# Substitutions in a minibinder against an HxlR-type helix-turn-helix protein

The target, an HTH hxlR-type domain-containing protein from Bacillota, or possibly one domain of it: MKRRELSTIPCPIEYTIELLSGKWKMHVIWQVAKQGVIRFNELRRQLNGISNVMLAQTLQELEEAGVINRKQYNEVPPRVEYSLTDLGKGLLPVFHALEIWGKQCGWTYPERFPQSE

The starting 83-residue minibinder: MTRDELREIAQEIRDSIDPDNMPADRYARVAELVYLAVENADTRELDKLFMIARNLAAAAADGDPDELRDLKEIIEQALRELA

Predicted complex (target, then binder):
Amino acid sequence: MKRRELSTIPCPIEYTIELLSGKWKMHVIWQVAKQGVIRFNELRRQLNGISNVMLAQTLQELEEAGVINRKQYNEVPPRVEYSLTDLGKGLLPVFHALEIWGKQCGWTYPERFPQSE
Amino acid sequence: MTRDELREIAQEIRDSIDPDNMPADRYARVAELVYLAVENADTRELDKLFMIARNLAAAAADGDPDELRDLKEIIEQALRELA
Repeated sequence: MKRRELSTIPCPIEYTIELLSGKWKMHVIWQVAKQGVIRFNELRRQLNGISNVMLAQTLQELEEAGVINRKQYNEVPPRVEYSLTDLGKGLLPVFHALEIWGKQCGWTYPERFPQSE
Repeated sequence: MTRDELREIAQEIRDSIDPDNMPADRYARVAELVYLAVENADTRELDKLFMIARNLAAAAADGDPDELRDLKEIIEQALRELA
């Protein structure tokens, strides 16, 4: 399936939907936000079920979108850290709104009401 | 850089990866060659593959043979694009 270039989407909400689309992008952004600064392998461990290739691709896409910052230190071999940019931090209120909406949808502690699929 | 030279770089990356025996200087060489490949990718598909490789190479330095195997597979895909 061919993916539209983000730069060709004129509507801001449609652009944002495409930017954040896919199983892992919002999970990656949220986990990086929680950790502040994180390396690839720790991020992968926090994201159960993600493959190395999928995480590498997701990070590259988020870096290209300006949401995640990648910092490489001159070492042998190089050390690399990921964090949110200022633009990426602008999504934190969006995650808060999603939390509020999720509670309205009957989210409860697992021990009381198992979540349906 | 010519497309043939880029292909030779990718071939050297592939041939340098031995998931069961990767000394520190070989990691450093692979990282250097992946950086060159990213800078010289001449199509969007090659750029995408080499950028993924860049993140995998950084992870492999801290990691285990699975990350090296994934890196090698990404490089094999890039070689097919270069063929």

The target site spans helices (including F40, N41, R44, N52, V53, A56, Q60, E63 and E64), strands (R70, Q72, V80 and Y82) and loops (R39 and V76 to P78). The binder meets it mainly through helix 3, flanked by helices 2 and 4.

All structures and binding changes here are computed, and none has been checked by experiment. Each variant is compared with the parent sequence, the best design so far, which changes only where stated.

## M51L + I52Q + R54E

On binder helix 3, M51 touches target Q60, I52 touches target Q57, and R54 forms a salt bridge with target E63. What does M51L + I52Q + R54E do?

Prediction: Binding is expected to weaken. No reliable bound arrangement emerges. Placing a glutamate opposite target E63 may turn attraction into repulsion, but the three effects cannot be separated.

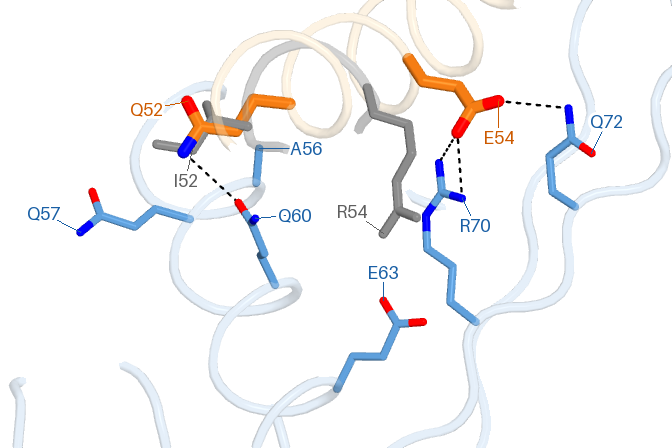
R54E and I52Q near target Q57, E63 and R70, with old side chains gray, new ones orange and target residues blue. The close-ups each come from a single predicted structure, whose polar contacts are dashed; some don't hold up in repeat predictions, and the text doesn't count them.

## D47R

Binder D47, on helix 3, lies close to target E64. How does D47R fare?

Prediction: The modelled interface improves greatly, and this variant becomes the parent sequence. R47 forms a salt bridge with target E64, while binder K48 and I52 gain contact with target Q60. Exchanging repulsion between two acids for attraction probably helps seat this part of the helix.

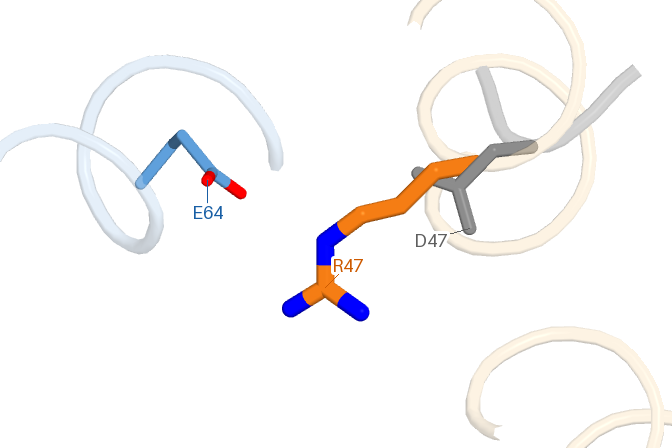
D47R beside target E64.

## D25E + D64G

Binder D25, on helix 2, grazes target V76, and binder loop residue D64 pairs with target R44. What follows from D25E + D64G?

Prediction: The pair is predicted to be advantageous, and both substitutions carry forward. E25 remains peripheral and G64 has no lasting contact, but binder D62 gains a backbone hydrogen bond to target N41. Glycine may let the loop settle more comfortably, though neither substitution is tested alone.

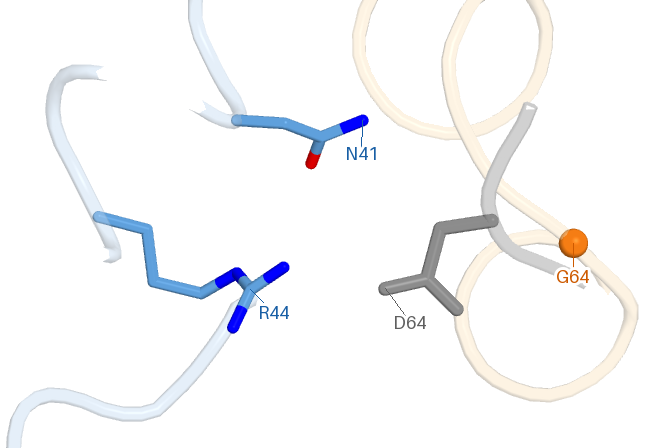
D64G near target N41 and R44.

## Y27F + A59G

Binder Y27, on helix 2, rests against target P77. A59, on binder helix 3, touches target F40 and hydrogen-bonds through its backbone to target N41. What is the effect of Y27F + A59G?

Prediction: The pair is predicted to be tolerated, without advantage. F27 still meets the proline, and G59 keeps the backbone bond while losing target F40. The deleted hydroxyl and methyl groups appear dispensable.

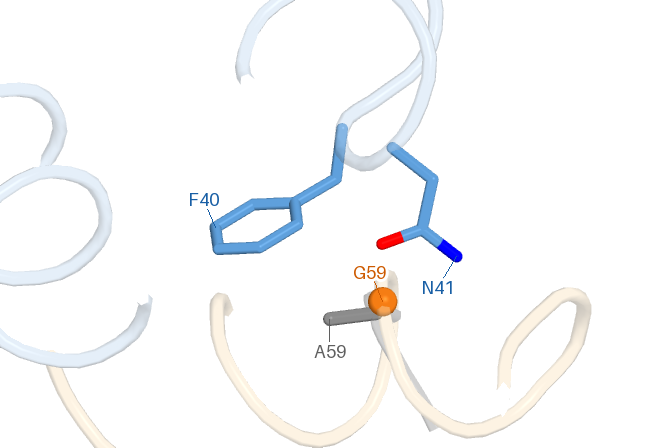
A59G beside target F40 and N41.

## M51Y + L56M

On binder helix 3, M51 lies across target Q60, E63 and E64, and L56 meets target N52, V53 and A56. How does M51Y + L56M compare?

Prediction: A large loss is predicted. Y51 retains only target Q60, M56 loses target V53, and binder R47 loses its salt bridge. A rigid ring may follow this surface less well than flexible methionine, although L56M could contribute.

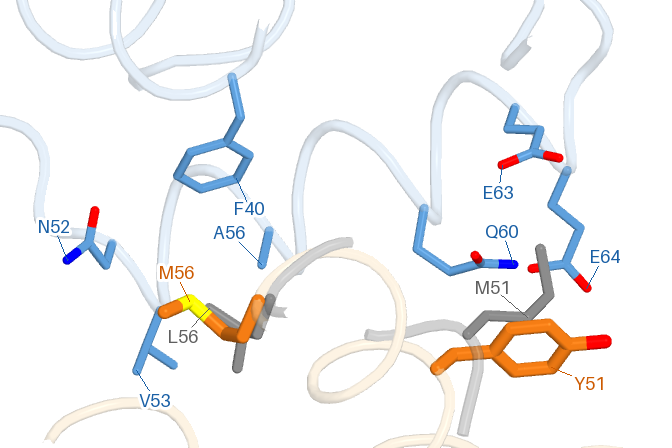
L56M and M51Y with target N52, A56, Q60 and E64.

## N55L + I74W

Binder N55, on helix 3, hydrogen-bonds to the target's R70, Y82 and A56 backbone. I74, on binder helix 4, skims target V53. What happens with N55L + I74W?

Prediction: The modelled interface deteriorates sharply. L55 touches target A56, L59, Q60 and Y82, and W74 leans on target V53, but the asparagine's hydrogen bonds and binder R47's salt bridge disappear. Nonpolar contact probably cannot compensate for leaving polar groups unpartnered.

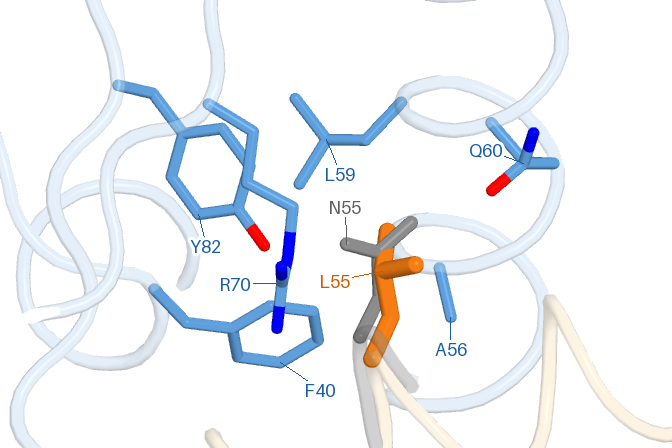
N55L among target A56, R70 and Y82.

## M51Y + D70Y

Binder M51 spans target Q60, E63 and E64, while D70, on binder helix 4, hydrogen-bonds to target N52 and touches target V53. What does M51Y + D70Y bring?

Prediction: It is predicted to diminish binding greatly. Y70 meets target N52 without the hydrogen bond. Again Y51 reaches only target Q60 and binder R47's bridge breaks, a repetition that implicates M51Y without isolating it.

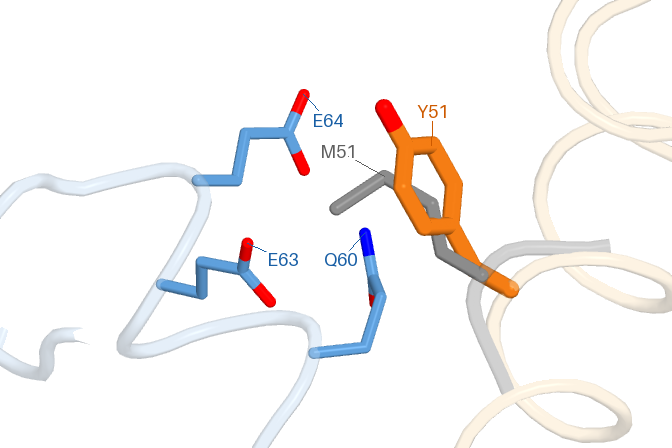
M51Y opposite target Q60, E63 and E64.

## A59G

Binder A59 offers its methyl group to target F40 and its backbone to target N41. What does A59G do alone?

Prediction: Computed binding is about unchanged. Contact with the phenylalanine goes, but the hydrogen bond, which needs no side chain, survives. That bond may be the position's main contribution.

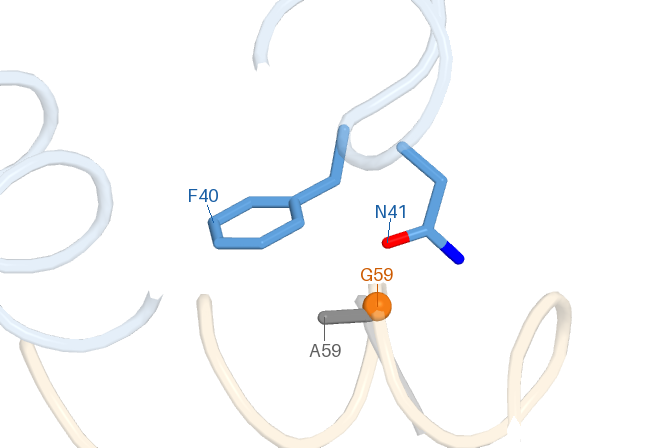
A59G with target F40 and N41.

## E25Y + A58W

Binder E25 brushes target V76, and A58, on binder helix 3, sits against target V80. How does E25Y + A58W fare?

Prediction: This variant is predicted to be severely damaging, and it cannot be placed on the target with confidence. Tryptophan plausibly overfills the space around the alanine, though a role for E25Y remains possible.

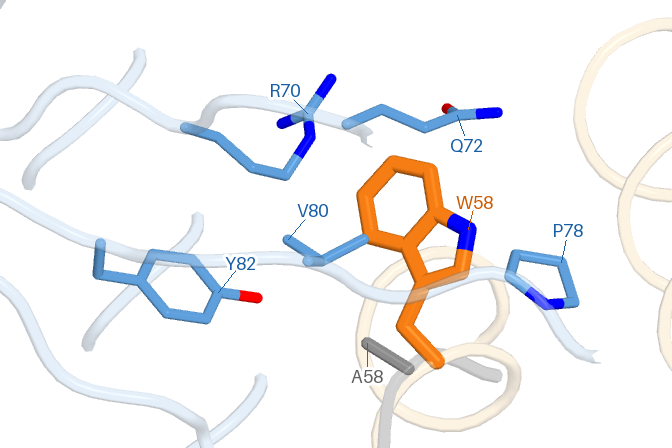
A58W near target P78, V80 and Y82.

## K48R + R54V + L56Y

Along binder helix 3, K48 touches target Q60, R54 engages target E63 and R70, and L56 meets target N52, V53 and A56. What comes of K48R + R54V + L56Y?

Prediction: Modelled binding falls steeply. The binder shifts, with R48 still at target Q60, V54 against target Q72 and Y56 keeping only target N52. The salt bridges from binder positions 47 and 54 vanish. Lost charge and added bulk may both displace the helix.

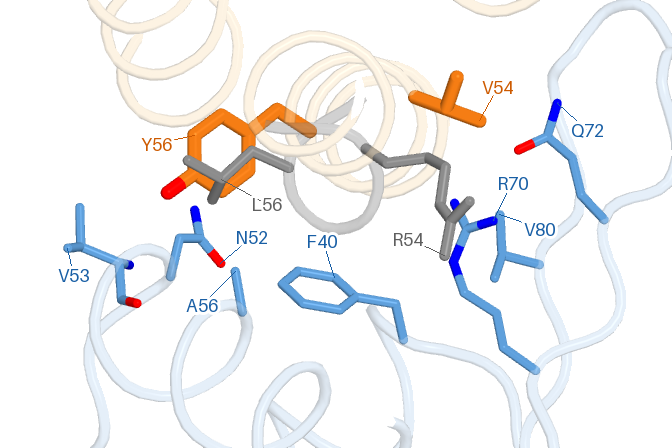
L56Y and R54V with target N52, A56, R70 and Q72.

## Y27L + A28G + L56Y

On binder helix 2, Y27 contacts target P77 and A28 just reaches target P78. Binder L56 lies against target N52, V53 and A56. What about Y27L + A28G + L56Y?

Prediction: The predicted loss is large, and no dependable complex is obtained. Tyrosine may crowd the target helix, and glycine may loosen binder helix 2, but there are no contacts to confirm either idea.

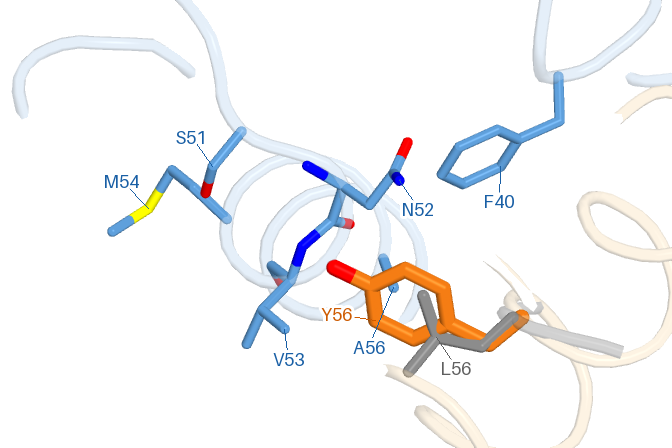
L56Y, overlaid on the parent sequence's pose, near target N52, V53 and A56.

## R44G + A61T

On helix 3, the binder's own R44 pairs with target E5, and binder A61 touches target P77. How does R44G + A61T compare?

Prediction: The variant is predicted to be neutral. G44 gives up the salt bridge, while T61 hydrogen-bonds to target R39 and the backbone of target P78. These changes may cancel, or each may matter little.

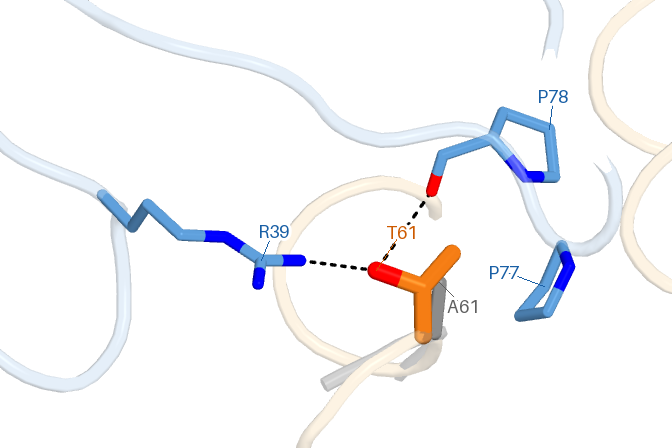
A61T beside target R39, P77 and P78.

## A28S

Binder A28 makes glancing contact with target P78. What does A28S change?

Prediction: Serine is predicted to be tolerated, with no benefit. It only skims target E75 to P78, so its hydroxyl apparently finds no firm partner at this edge of the site.

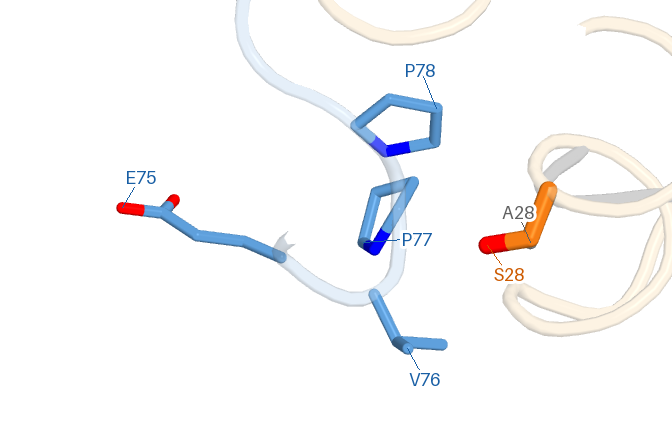
A28S alongside target E75, V76, P77 and P78.

## I52K + A59T

Binder I52 nestles against target A56, Q57 and Q60, and binder A59 adjoins target F40 and N41. What results from I52K + A59T?

Prediction: The pair is predicted to weaken binding drastically, leaving no trustworthy bound structure. Lysine may bury a charge, and branched threonine may be too wide where the backbone approaches the target. Either could be responsible.

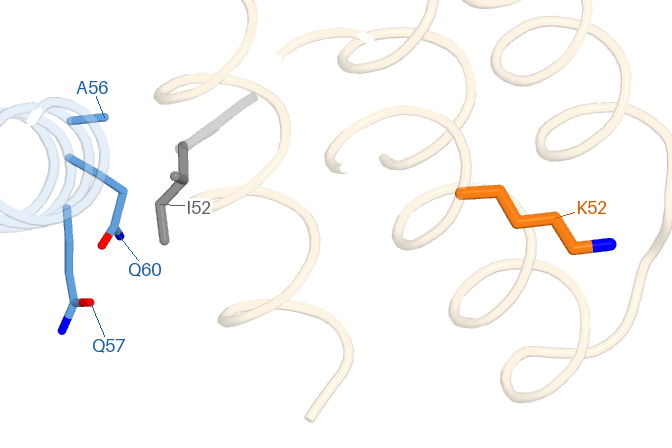
I52K, superimposed on the parent sequence's pose, with target A56, Q57 and Q60.

## Y35N + A59G + E67L

Binder Y35, on helix 2, has no persistent partner, and binder A59 meets target F40 and N41. E67, on binder helix 4, pairs with target R44 and hydrogen-bonds to target N52. How does Y35N + A59G + E67L fare?

Prediction: The combination is predicted to boost binding and becomes the parent sequence. N35 hydrogen-bonds to target Q72, G59 keeps its backbone bond, and L67 lies against target F40, R44 and N52. Binder D66 takes over the salt bridge to target R44, so the phenylalanine gains a nonpolar neighbor while the arginine stays paired. Since A59G alone is neutral, the gain probably involves one or both of the others.

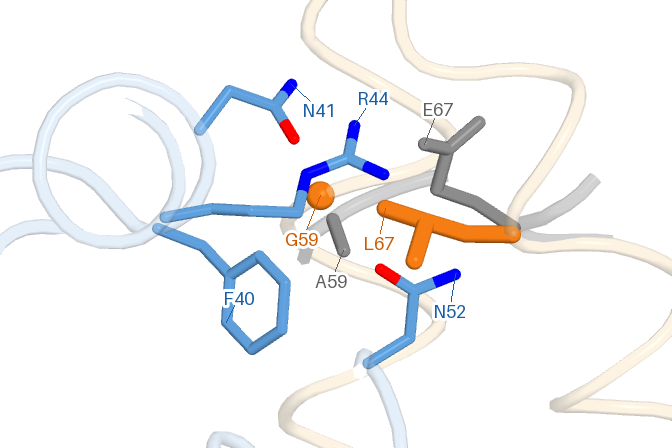
E67L and A59G with target F40, N41, R44 and N52.

## A58I + L67Y

Binder A58 touches target V80, and binder L67 meets target F40, R44 and N52. What is the effect of A58I + L67Y?

Prediction: The modelled interface deteriorates. I58 additionally reaches target P78 and Y67 hydrogen-bonds to target N41, but target R44 loses contact with binder positions 66 and 67. The larger side chains may disturb the fit more than their new contacts repay.

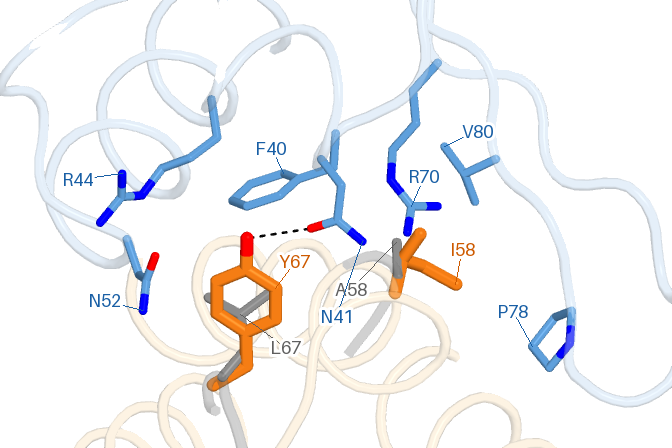
L67Y and A58I near target F40, N41, R44, P78 and V80.

## R54L + A61G

Binder R54 bridges to target E63 and lies along target R70, while binder A61 now only brushes target P77 and P78. What happens with R54L + A61G?

Prediction: This is a predicted loss. L54 preserves the contact and backbone hydrogen bond with target R70 but cannot pair with target E63. G61 loses touch with the target, and binder R47's bridge breaks. The charge at position 54 seems useful despite the nearby target arginine, though glycine may also destabilize the helix.

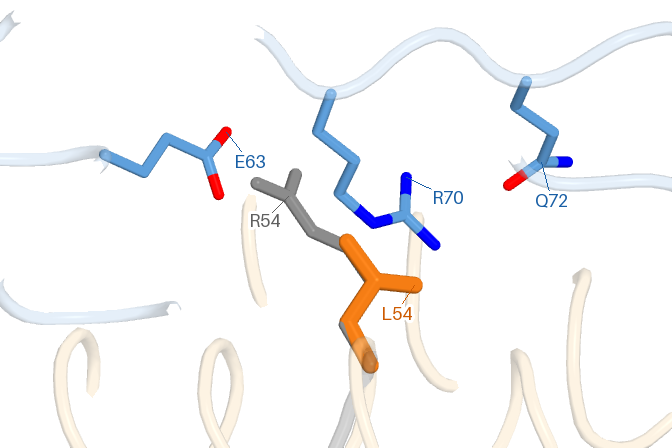
R54L beside target E63, R70 and Q72.

## Y27L + D62E

Binder Y27 now grazes target P77 and P78. Binder loop residue D62 has a salt bridge to target R39 and a backbone hydrogen bond to target N41. What does Y27L + D62E do?

Prediction: Modelled binding stays about level. L27 rests on target P77, and E62 trades the salt bridge for hydrogen bonds to the backbone of target F40 and N41. The new contacts may roughly replace the old.

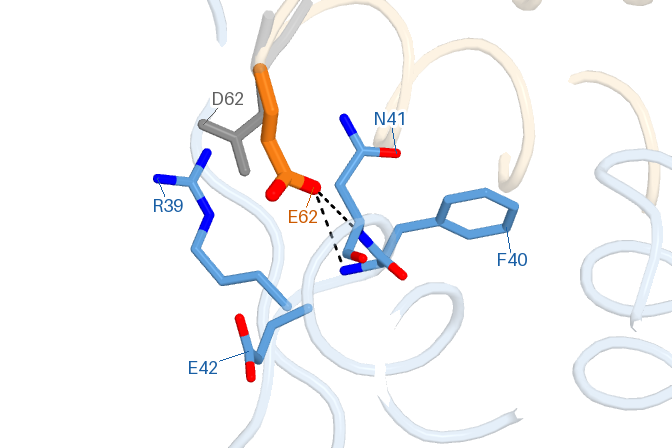
D62E with target R39, F40 and N41.

## G59M + G63L

Binder G59 hydrogen-bonds through its backbone to target N41, which binder loop residue G63 lightly touches. How does G59M + G63L compare?

Prediction: The pair is predicted to be highly damaging. Both new side chains reach target F40, and L63 also meets target N41, but the backbone bond is lost and binder A24 leaves target V76 and P77. The added bulk probably props the binder away from the surface.

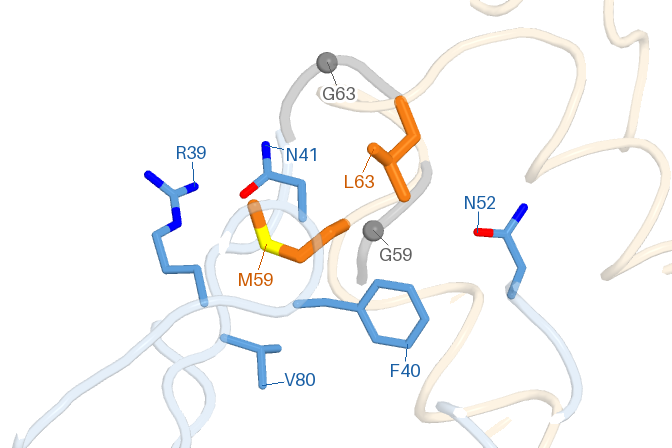
G59M and G63L near target R39, F40 and N41.

## The final design

The best design carries D25E + Y35N + D47R + A59G + D64G + E67L. Its interface is modelled with confidence, and it is predicted to bind far better than the starting design.

Final sequence: MTRDELREIAQEIRDSIDPDNMPAERYARVAELVNLAVENADTRELRKLFMIARNLAAGAADGGPDLLRDLKEIIEQALRELA

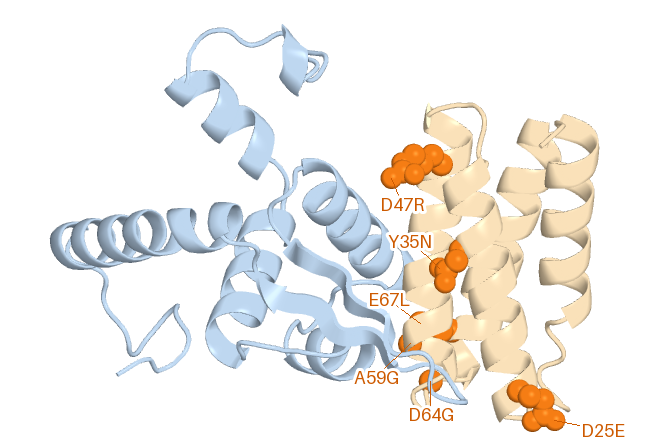
The whole final complex, with the target pale blue, the binder pale orange and side chains that differ from the start as orange spheres.

## What does this target want from a binder?

The predictions favor positive charge on binder helix 3 opposite the target's acidic pair, with R47 facing target E64 and R54 facing target E63. D47R is the only gain traced to a single substitution, and most other preferences are inferred from combinations.

Along the same helix, they favor flexible M51, aliphatic I52 and L56, and N55 as a hydrogen-bonding partner for the target's R70, Y82 and A56 backbone. Small residues suit the closest approach: alanine at binder position 58, and alanine or glycine at 59.

Around this core, the favored binder has N35 bonded to target Q72, an acidic residue at 62, glycine at 64, L67 against target F40, D66 paired with target R44, and D70 bonded to target N52. Binder positions 27, 28 and 44 appear more permissive.

The predictions argue against aromatic rings at binder positions 51 and 56, polar replacements at 52, side chains larger than alanine at 58 and 59, and removing the charge at 54 or the hydrogen bonds at 55. Extra bulk can add contacts here and still lower predicted binding.